# Minibinder design against a Mucilaginibacter gynuensis response regulator

The target was a response regulator from Mucilaginibacter gynuensis, possibly a single domain of the protein. Its site comprised an exposed strand, a helix bearing hydrophobic and acidic side chains, and the adjoining loops.

Target sequence: MCRVIVIDDNPMDHLIMRKTLERFDIFHDALFSFSGEAIIAFLEECYDEPAVLPDLIFLDLNMPFSGRAFLQHMEVLYKSLHKQPAIYILSSSIDPADKELVNAYEFVKDFLVKPVSTEALFFIESAYRSEKRLAS

Starting 77-residue minibinder: MTRKQFAAILFLLLKLVNAQSDEEHDRIFRELQKVMRAAIKDSPPKTARKIRKFLKELEADPGPDYDLMIKKFAKIR

The predicted pose of the binder on its target:
């Protein structure tokens, strides 16, 4: 089971993503949060519990506790997590500075423009399943 | 409280952010209450009082901000 957390402070973007995931039965039981700060606190306190830790995080950059601040905290925390998530950055637009974050952090896998397409989601799910099969 | 109880409570709070109906909310909330009551029993008196106060505040709130509750509970030790 792939545990997914989606972090975005926009309720409409939550709804769009949730409906897409439900319609295509992908990333079943993905969990949404409006607060990057809450998720950092969650990860810090649950670092040794892989059963609740995420496999994937979709992270919006434009939040009050900014996505850049989230990545900075994750950089400190990442090596201590007993299960380490892959992070996909979400942005409203193509911005070269935001795209550079993929190269700045080993745990950032890709940059996606909202709304995230069904094809992108299937590709990410397929990549996860391939990595899981090889690790087994 | 044990580390497994601590993680379970934080995870149940995160699930409550995501409840889509009153029925789903109430089901998850009852499980949260069960784990928090067990955590109270398994805690030193000072920690038990903090958990009990947190639970009372949560039960009194008609519409909790569960992302905020995650941050608050994470500070309880």
């Amino acid at each position: 089971m792939c545990r997914v957390i989606v972090i975005d402070d926009n309720p409409m973007d939550h709804l769009i993503m949730r409906k897409t995931l439900e319609r295509f039965d992908i990333f079943h039981d993905a969990l949404f949060s409006f607060s990057g700060e809450a998720i950092i606190a969650f990860l810090e306190e649950c670092y040794d519990e892989p059963a609740v830790l995420p496999d994937l995080i979709f992270l919006d950059l434009n939040m009050p506790f900014s996505g850049r601040a989230f990545l900075q905290h994750m950089e400190v925390l990442y090596k201590s997590l007993h299960k380490q998530p892959a992070i996909y950055i979400l942005s409203s637009s193509i911005d070269p500075a935001d795209k550079e974050l993929v190269n700045a952090y080993e745990f950032v896998k890709d940059f996606l423009v909202k709304p995230v397409s069904t094809e992108a989601l299937f590709f990410i799910e397929s990549a996860y399943r391939s990595e899981k099969r090889l690790a087994s | 409280m044990t580390r497994k109880q601590f993680a379970a409570i934080l995870f149940l709070l995160l699930k409550l952010v995501n409840a889509q109906s009153d029925e789903e909310h109430d089901r998850i909330f009852r499980e949260l209450q069960k784990v928090m009551r067990a955590a109270i029993k398994d805690s030193p008196p000072k920690t038990a009082r903090k958990i009990r106060k947190f639970l009372k505040e949560l039960e009194a709130d008609p519409g909790p901000d569960y992302d905020l509750m995650i941050k608050k509970f994470a500070k309880i030790r």

All structures and binding outcomes here were predicted by computation, and none was measured. Every substitution was made in the binder, on the best design so far, called the incumbent.

## Helix 1 along the target's strand and acidic loop

The first trial was Phe11Leu/Ala74Asn. Phe11 had nestled against target Arg3, Leu31, Phe42 and Val52, while Ala74 grazed target Ala41 and Glu45. The variant underperformed the start by a wide margin in silico. Leu11 only brushed target Leu31 and Phe42, and Asn74 made little contact, suggesting that leucine was too small for this hydrophobic patch.

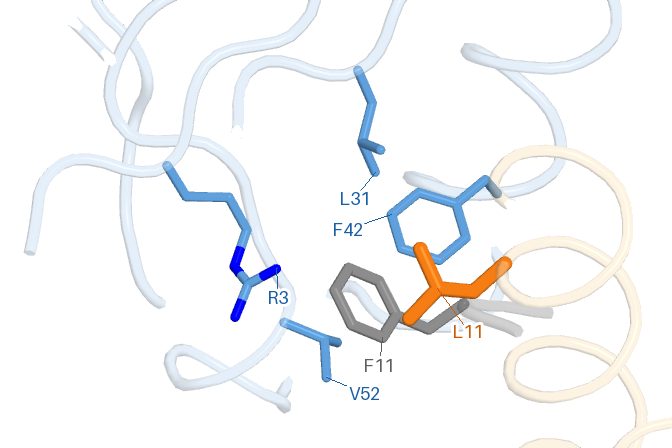
Phe11Leu beside target Arg3, Leu31, Phe42 and Val52, with the old side chain gray, the new one orange and target residues blue. Throughout, dashed lines are the polar contacts of just the one model drawn; some don't hold up in repeat predictions, and the text doesn't count them.

Val17Asn/Met36Ile changed a valine resting on target Phe34 and a helix 2 methionine with no steady target contact. Predicted performance held level. Asn17 skimmed target Phe32 and Ser33 and Ile36 stayed off the interface, so the valine's contact seemed dispensable.

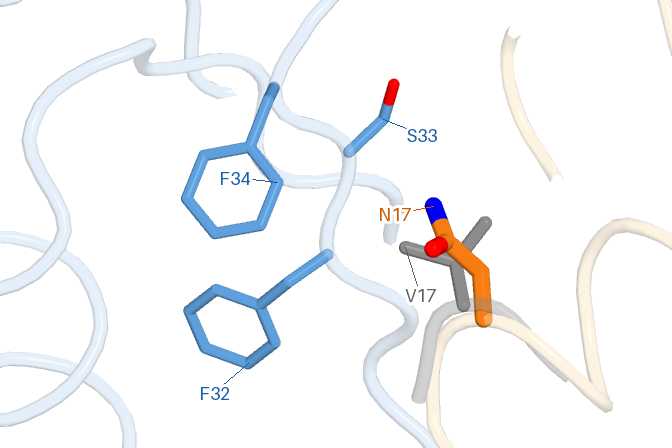
Val17Asn with target Phe32, Ser33 and Phe34.

In Lys15His/Asn18Ile, the lysine had only grazed target Leu31, but the asparagine had lain against target Leu31 and Phe32, hydrogen-bonding to Arg18 and the Phe32 backbone. This pair badly underperformed in silico. No reliable binding pose emerged, perhaps because isoleucine could not supply those hydrogen bonds.

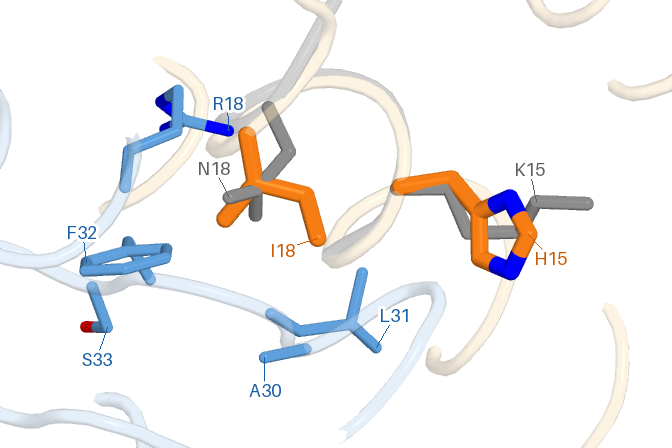
Lys15His/Asn18Ile laid onto the earlier pose, with target Arg18, Leu31 and Phe32.

Arg3Gly/Phe6Tyr removed an arginine that bonded to target Asp48 and the Glu45 backbone, and altered a ring lying on target Glu45. The modelled result matched the incumbent. Gly3 scarcely reached target Glu49, while Tyr6 added a hydrogen bond to Glu45 that may have offset the loss.

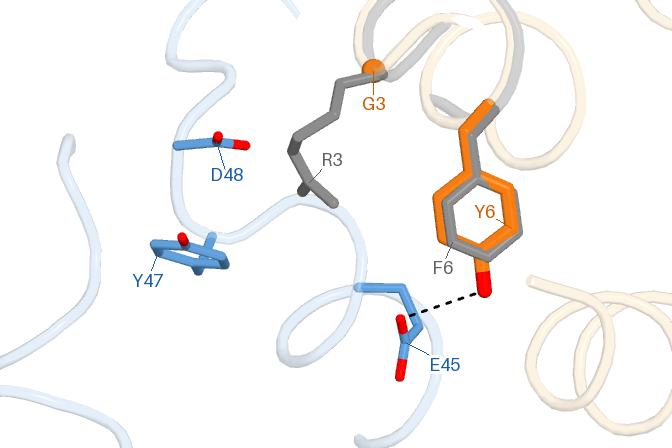
Arg3Gly/Phe6Tyr with target Glu45, Tyr47 and Asp48.

Lys15Phe/Val17Ile enlarged the residues beside target Leu31 and Phe34, respectively. In silico, it underperformed severely. The complex could not be placed confidently, and the light original contacts did not explain why.

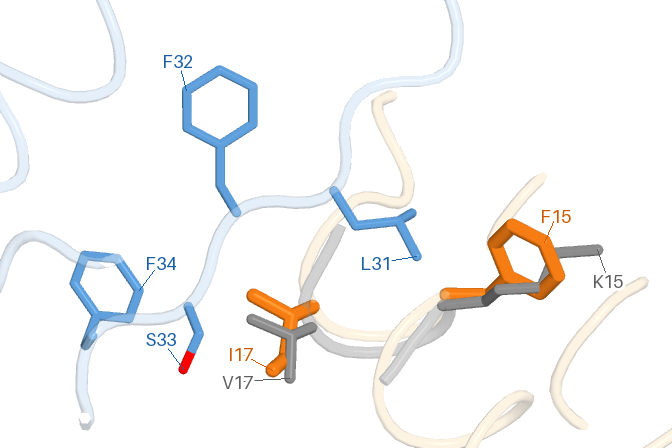
Lys15Phe/Val17Ile with target Leu31, Phe32, Ser33 and Phe34.

Arg3Val/Ala7Met replaced the arginine paired with target Asp48 and an alanine tucked against target Glu49. It underperformed the incumbent heavily in silico, leaving no dependable pose. Since glycine had been tolerated at position 3, losing the arginine seemed an insufficient explanation, and either new side chain may have fitted poorly.

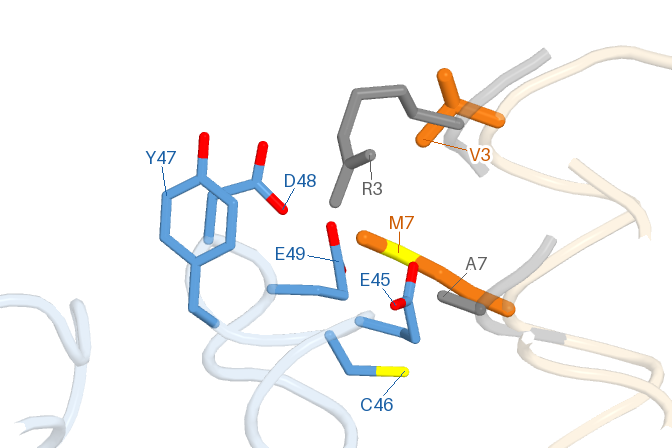
Arg3Val/Ala7Met with target Glu45, Asp48 and Glu49.

## Helix 4 and the target's helix

Asp67Glu/Lys71Ile came next. Asp67 had hydrogen-bonded to target Ser33 and the Phe34 backbone, and Lys71 had rested on target Glu37 and Ala38, forming a salt bridge with the former. The pair outperformed the start in silico and became the incumbent. Glu67 kept those hydrogen bonds and also reached the target's Ser35 backbone, while Ile71 kept the packing without the bridge. The longer acid probably fitted this loop better, although it was not tested alone.

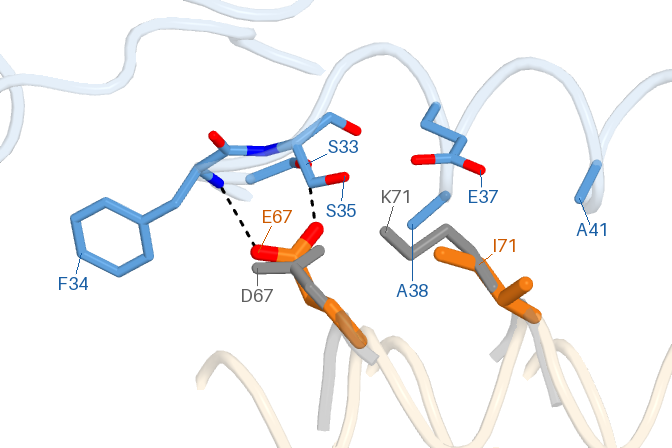
Asp67Glu/Lys71Ile with target Ser33, Phe34, Ser35, Glu37 and Ala38.

Leu10Phe/Glu67Met altered that glutamate and a leucine lying across target Phe42, Glu45 and Cys46. The variant greatly underperformed the new incumbent in silico. Met67 touched target Phe34 and Ser35 without hydrogen bonds, and Phe10 shifted toward target Ala38 and Ile39. Both the lost polar anchor and the added bulk were plausible causes.

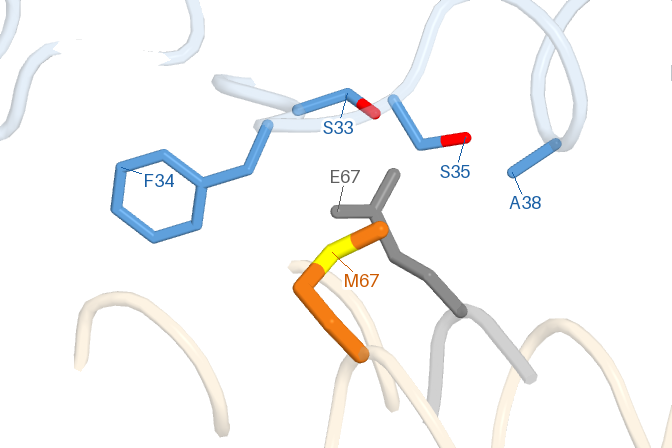
Glu67Met with target Ser33, Phe34, Ser35 and Ala38.

## The rim and center of the interface

Phe6Lys/Val17Gln exchanged the ring on target Glu45 and a valine that by then only brushed target Phe32. Outperforming the incumbent in silico, this design took its place. Lys6 both lay against target Glu45 and formed a salt bridge with it, while Gln17 remained peripheral. Charge pairing was the likelier contributor, though the substitutions were not separated.

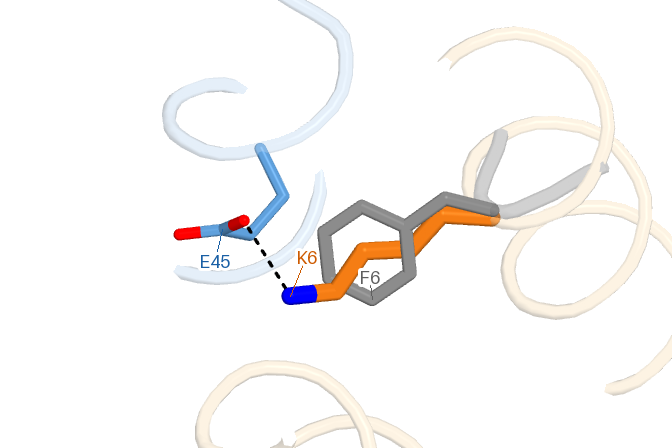
Phe6Lys with target Glu45.

Leu10Glu/Gln17Ala changed the leucine on target Phe42, Glu45 and Cys46, and the glutamine skimming target Phe32 and Phe34. Little changed in the predicted outcome. Glu10 retained only target Phe42 and Ala17 lost steady contact, but binder Leu14 and Ile70 now met Phe42, possibly compensating.

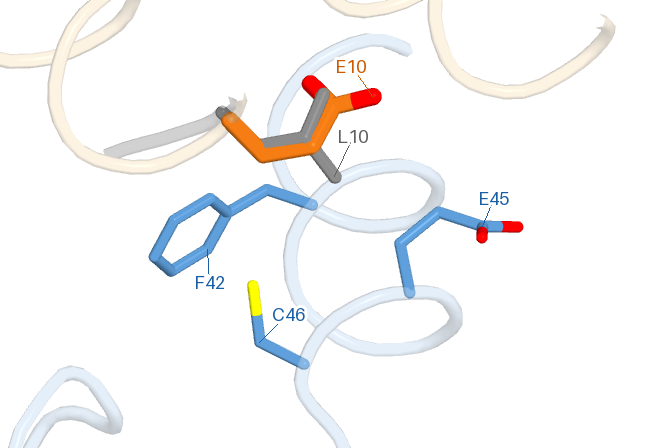
Leu10Glu with target Phe42, Glu45 and Cys46.

Arg3Lys/Lys15Val involved the arginine engaging target Glu45, Tyr47 and Asp48, and the lysine near target Leu31. It drew level with the incumbent in silico. Lys3 preserved the salt bridge and hydrogen-bonded to target Tyr47, and Val15 still grazed Leu31, so both apparently served as stand-ins.

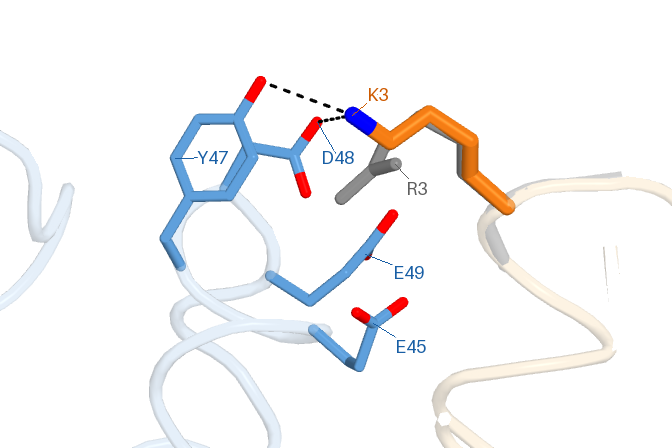
Arg3Lys with target Glu45, Tyr47, Asp48 and Glu49.

Leu14Ser/Ile70Trp shrank a residue seated on target Leu31 and Ile39 and enlarged one on target Ala38. The result underperformed sharply in silico. With no credible pose to inspect, lost hydrophobic burial and crowding by tryptophan both remained possible reasons.

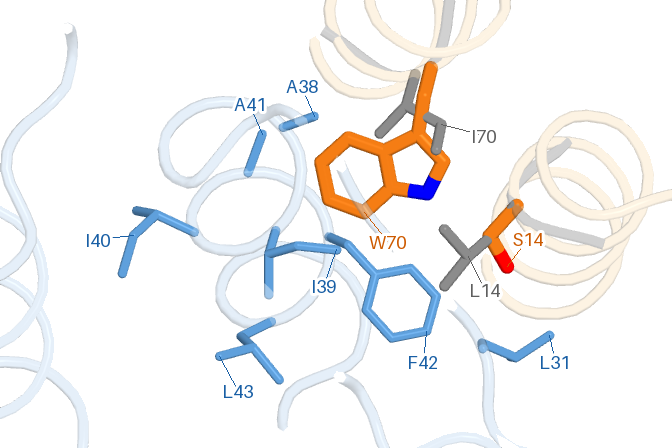
Leu14Ser/Ile70Trp laid onto the earlier pose, with target Leu31, Ala38, Ile39 and Phe42.

## The target's acidic loop

Lys4Arg/Ala7Asn replaced a lysine salt-bridged to target Glu49 and an alanine against target Cys46 and Glu49. The prediction was essentially a tie. Arg4 found no steady partner, while Asn7 kept target Cys46 and hydrogen-bonded to Asp48, perhaps trading one polar contact for another.

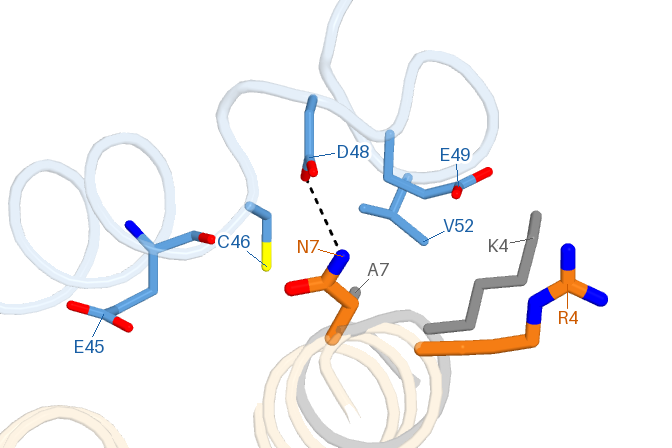
Lys4Arg/Ala7Asn with target Cys46, Asp48 and Glu49.

Lys6Val/Ala7Lys removed the lysine paired with target Glu45 and put one in place of that same alanine. In silico it neither outperformed nor underperformed the incumbent. Val6 hardly met target Glu45, but Lys7 bridged to target Asp48 and Glu49, suggesting that positive charge could be moved along this edge.

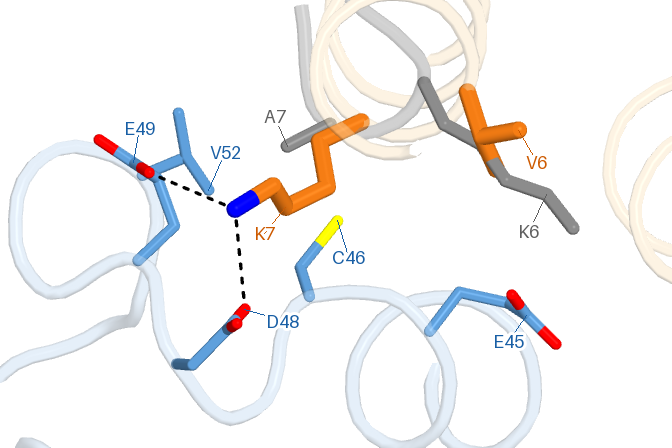
Lys6Val/Ala7Lys with target Glu45, Cys46, Asp48 and Glu49.

## The strand edge and hydrophobic patch

Asn18Phe/Ala74Tyr placed rings at the asparagine bonded to target Arg18 and Phe32 and at the alanine on target Glu45. It underperformed by a large margin in silico. Tyr74 gained contact with target Ala41 and Glu44, but Phe18 merely rested on target Phe32. As with isoleucine, the missing hydrogen bonds at position 18 were a likely cause.

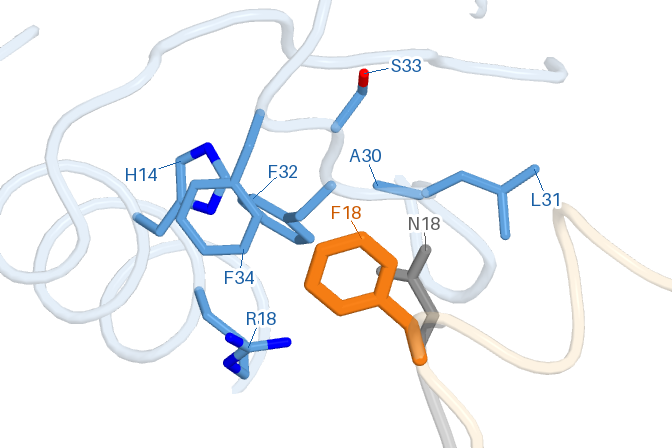
Asn18Phe with target Arg18, Leu31 and Phe32.

Leu14Gly/Ile70Tyr revisited the leucine on target Leu31 and Ile39 and the isoleucine on target Ala38. This combination drastically underperformed in silico. Its pose was unresolved, and glycine's poor packing and helix propensity could not be disentangled from tyrosine's bulk.

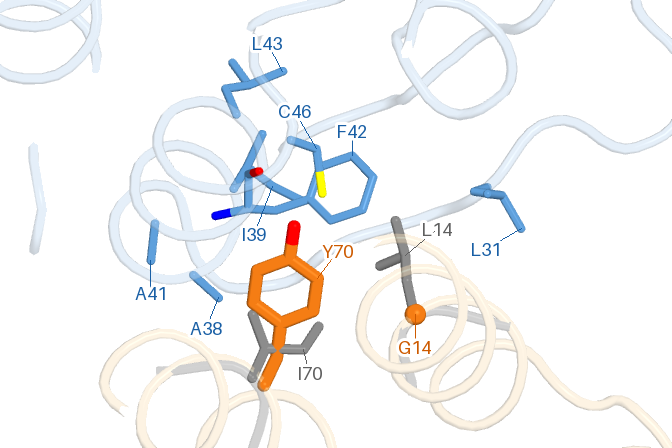
Leu14Gly/Ile70Tyr laid onto the earlier pose, with target Leu31, Ala38, Ile39 and Phe42.

## The aromatic contact and flanking charges

Phe11Tyr/Ile71Lys added a hydroxyl to the ring on target Arg3, Leu31, Phe42 and Val52, and restored lysine beside target Glu37 and Ala38. Computed performance was about unchanged. Tyr11 kept the ring's contacts and hydrogen-bonded to target Arg3, while Lys71 regained its salt bridge. Preserving the aromatic ring was probably what mattered.

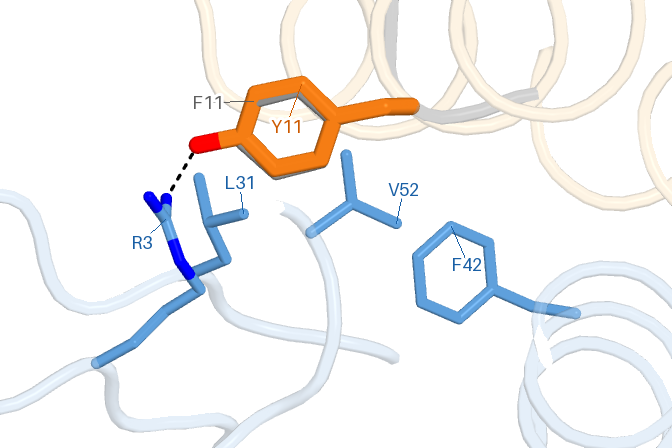
Phe11Tyr with target Arg3, Leu31, Phe42 and Val52.

Lys6Arg/Phe11Tyr combined the same ring change with replacement of the lysine on target Glu45. The variant was on a par with the incumbent in silico. Arg6 maintained the salt bridge and Tyr11 behaved as before, consistent with conserved chemistry at both positions.

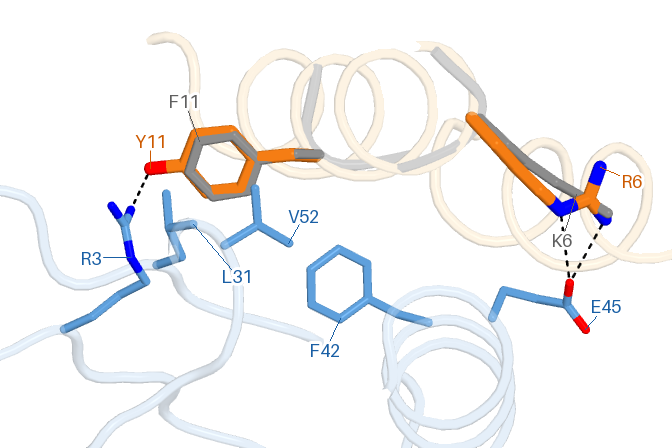
Lys6Arg/Phe11Tyr with target Arg3, Leu31, Phe42, Glu45 and Val52.

Arg3His/Ile71Lys altered the arginine paired with target Asp48 and the isoleucine on target Glu37 and Ala38. The modelled outcome showed no clear difference. His3 hydrogen-bonded to target Asp48 and Lys71 again bridged to Glu37. Lysine's repeated tolerance here suggested that the earlier helix 4 gain owed more to Glu67 than to Ile71.

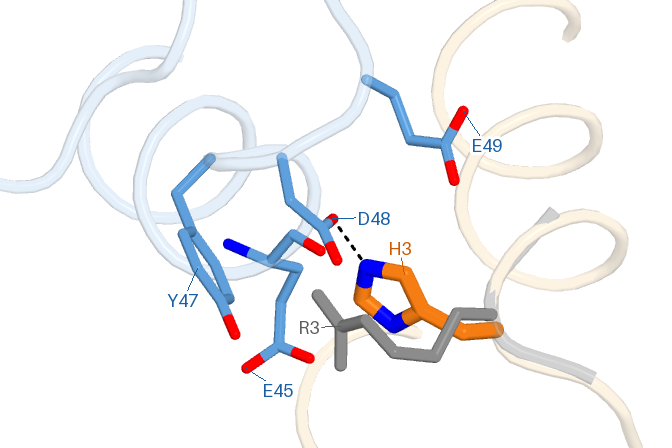
Arg3His with target Glu45, Tyr47, Asp48 and Glu49.

## The resulting design and the target's preferences

The best design carried Phe6Lys/Val17Gln/Asp67Glu/Lys71Ile. It far outperformed the start in silico, with a confidently predicted interface.

Final sequence: MTRKQKAAILFLLLKLQNAQSDEEHDRIFRELQKVMRAAIKDSPPKTARKIRKFLKELEADPGPDYELMIIKFAKIR

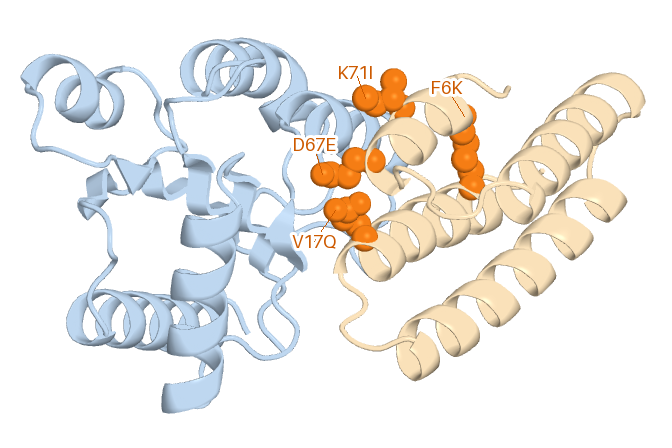
The whole final complex, with the target pale blue, the binder pale orange and side chains that differ from the start as orange spheres.

Because substitutions came in pairs, each positional preference was an inference. The predictions favored an aromatic ring, phenylalanine or tyrosine, at binder position 11 over target Leu31, Phe42 and Val52, with Leu14 and Ile70 completing the hydrophobic center. They also favored hydrogen-bonding side chains on either side of the target's Phe32–Ser35 stretch: Asn18 toward target Arg18 and the Phe32 backbone, and Glu67 toward target Ser33 and the following backbone.

Near target Glu45, Asp48 and Glu49, the predictions favored positive charge, such as lysine or arginine at binder position 6, though its exact placement was flexible. Binder positions 3, 17 and 71 accepted varied side chains.

The changes to avoid, each seen in poorly performing pairs, were leucine at binder position 11, hydrophobic residues at 18 or 67, and tiny residues at 14 combined with large rings at 70. Rings at 10 or 15, larger residues at 74, and Val3 together with Met7 also warranted caution.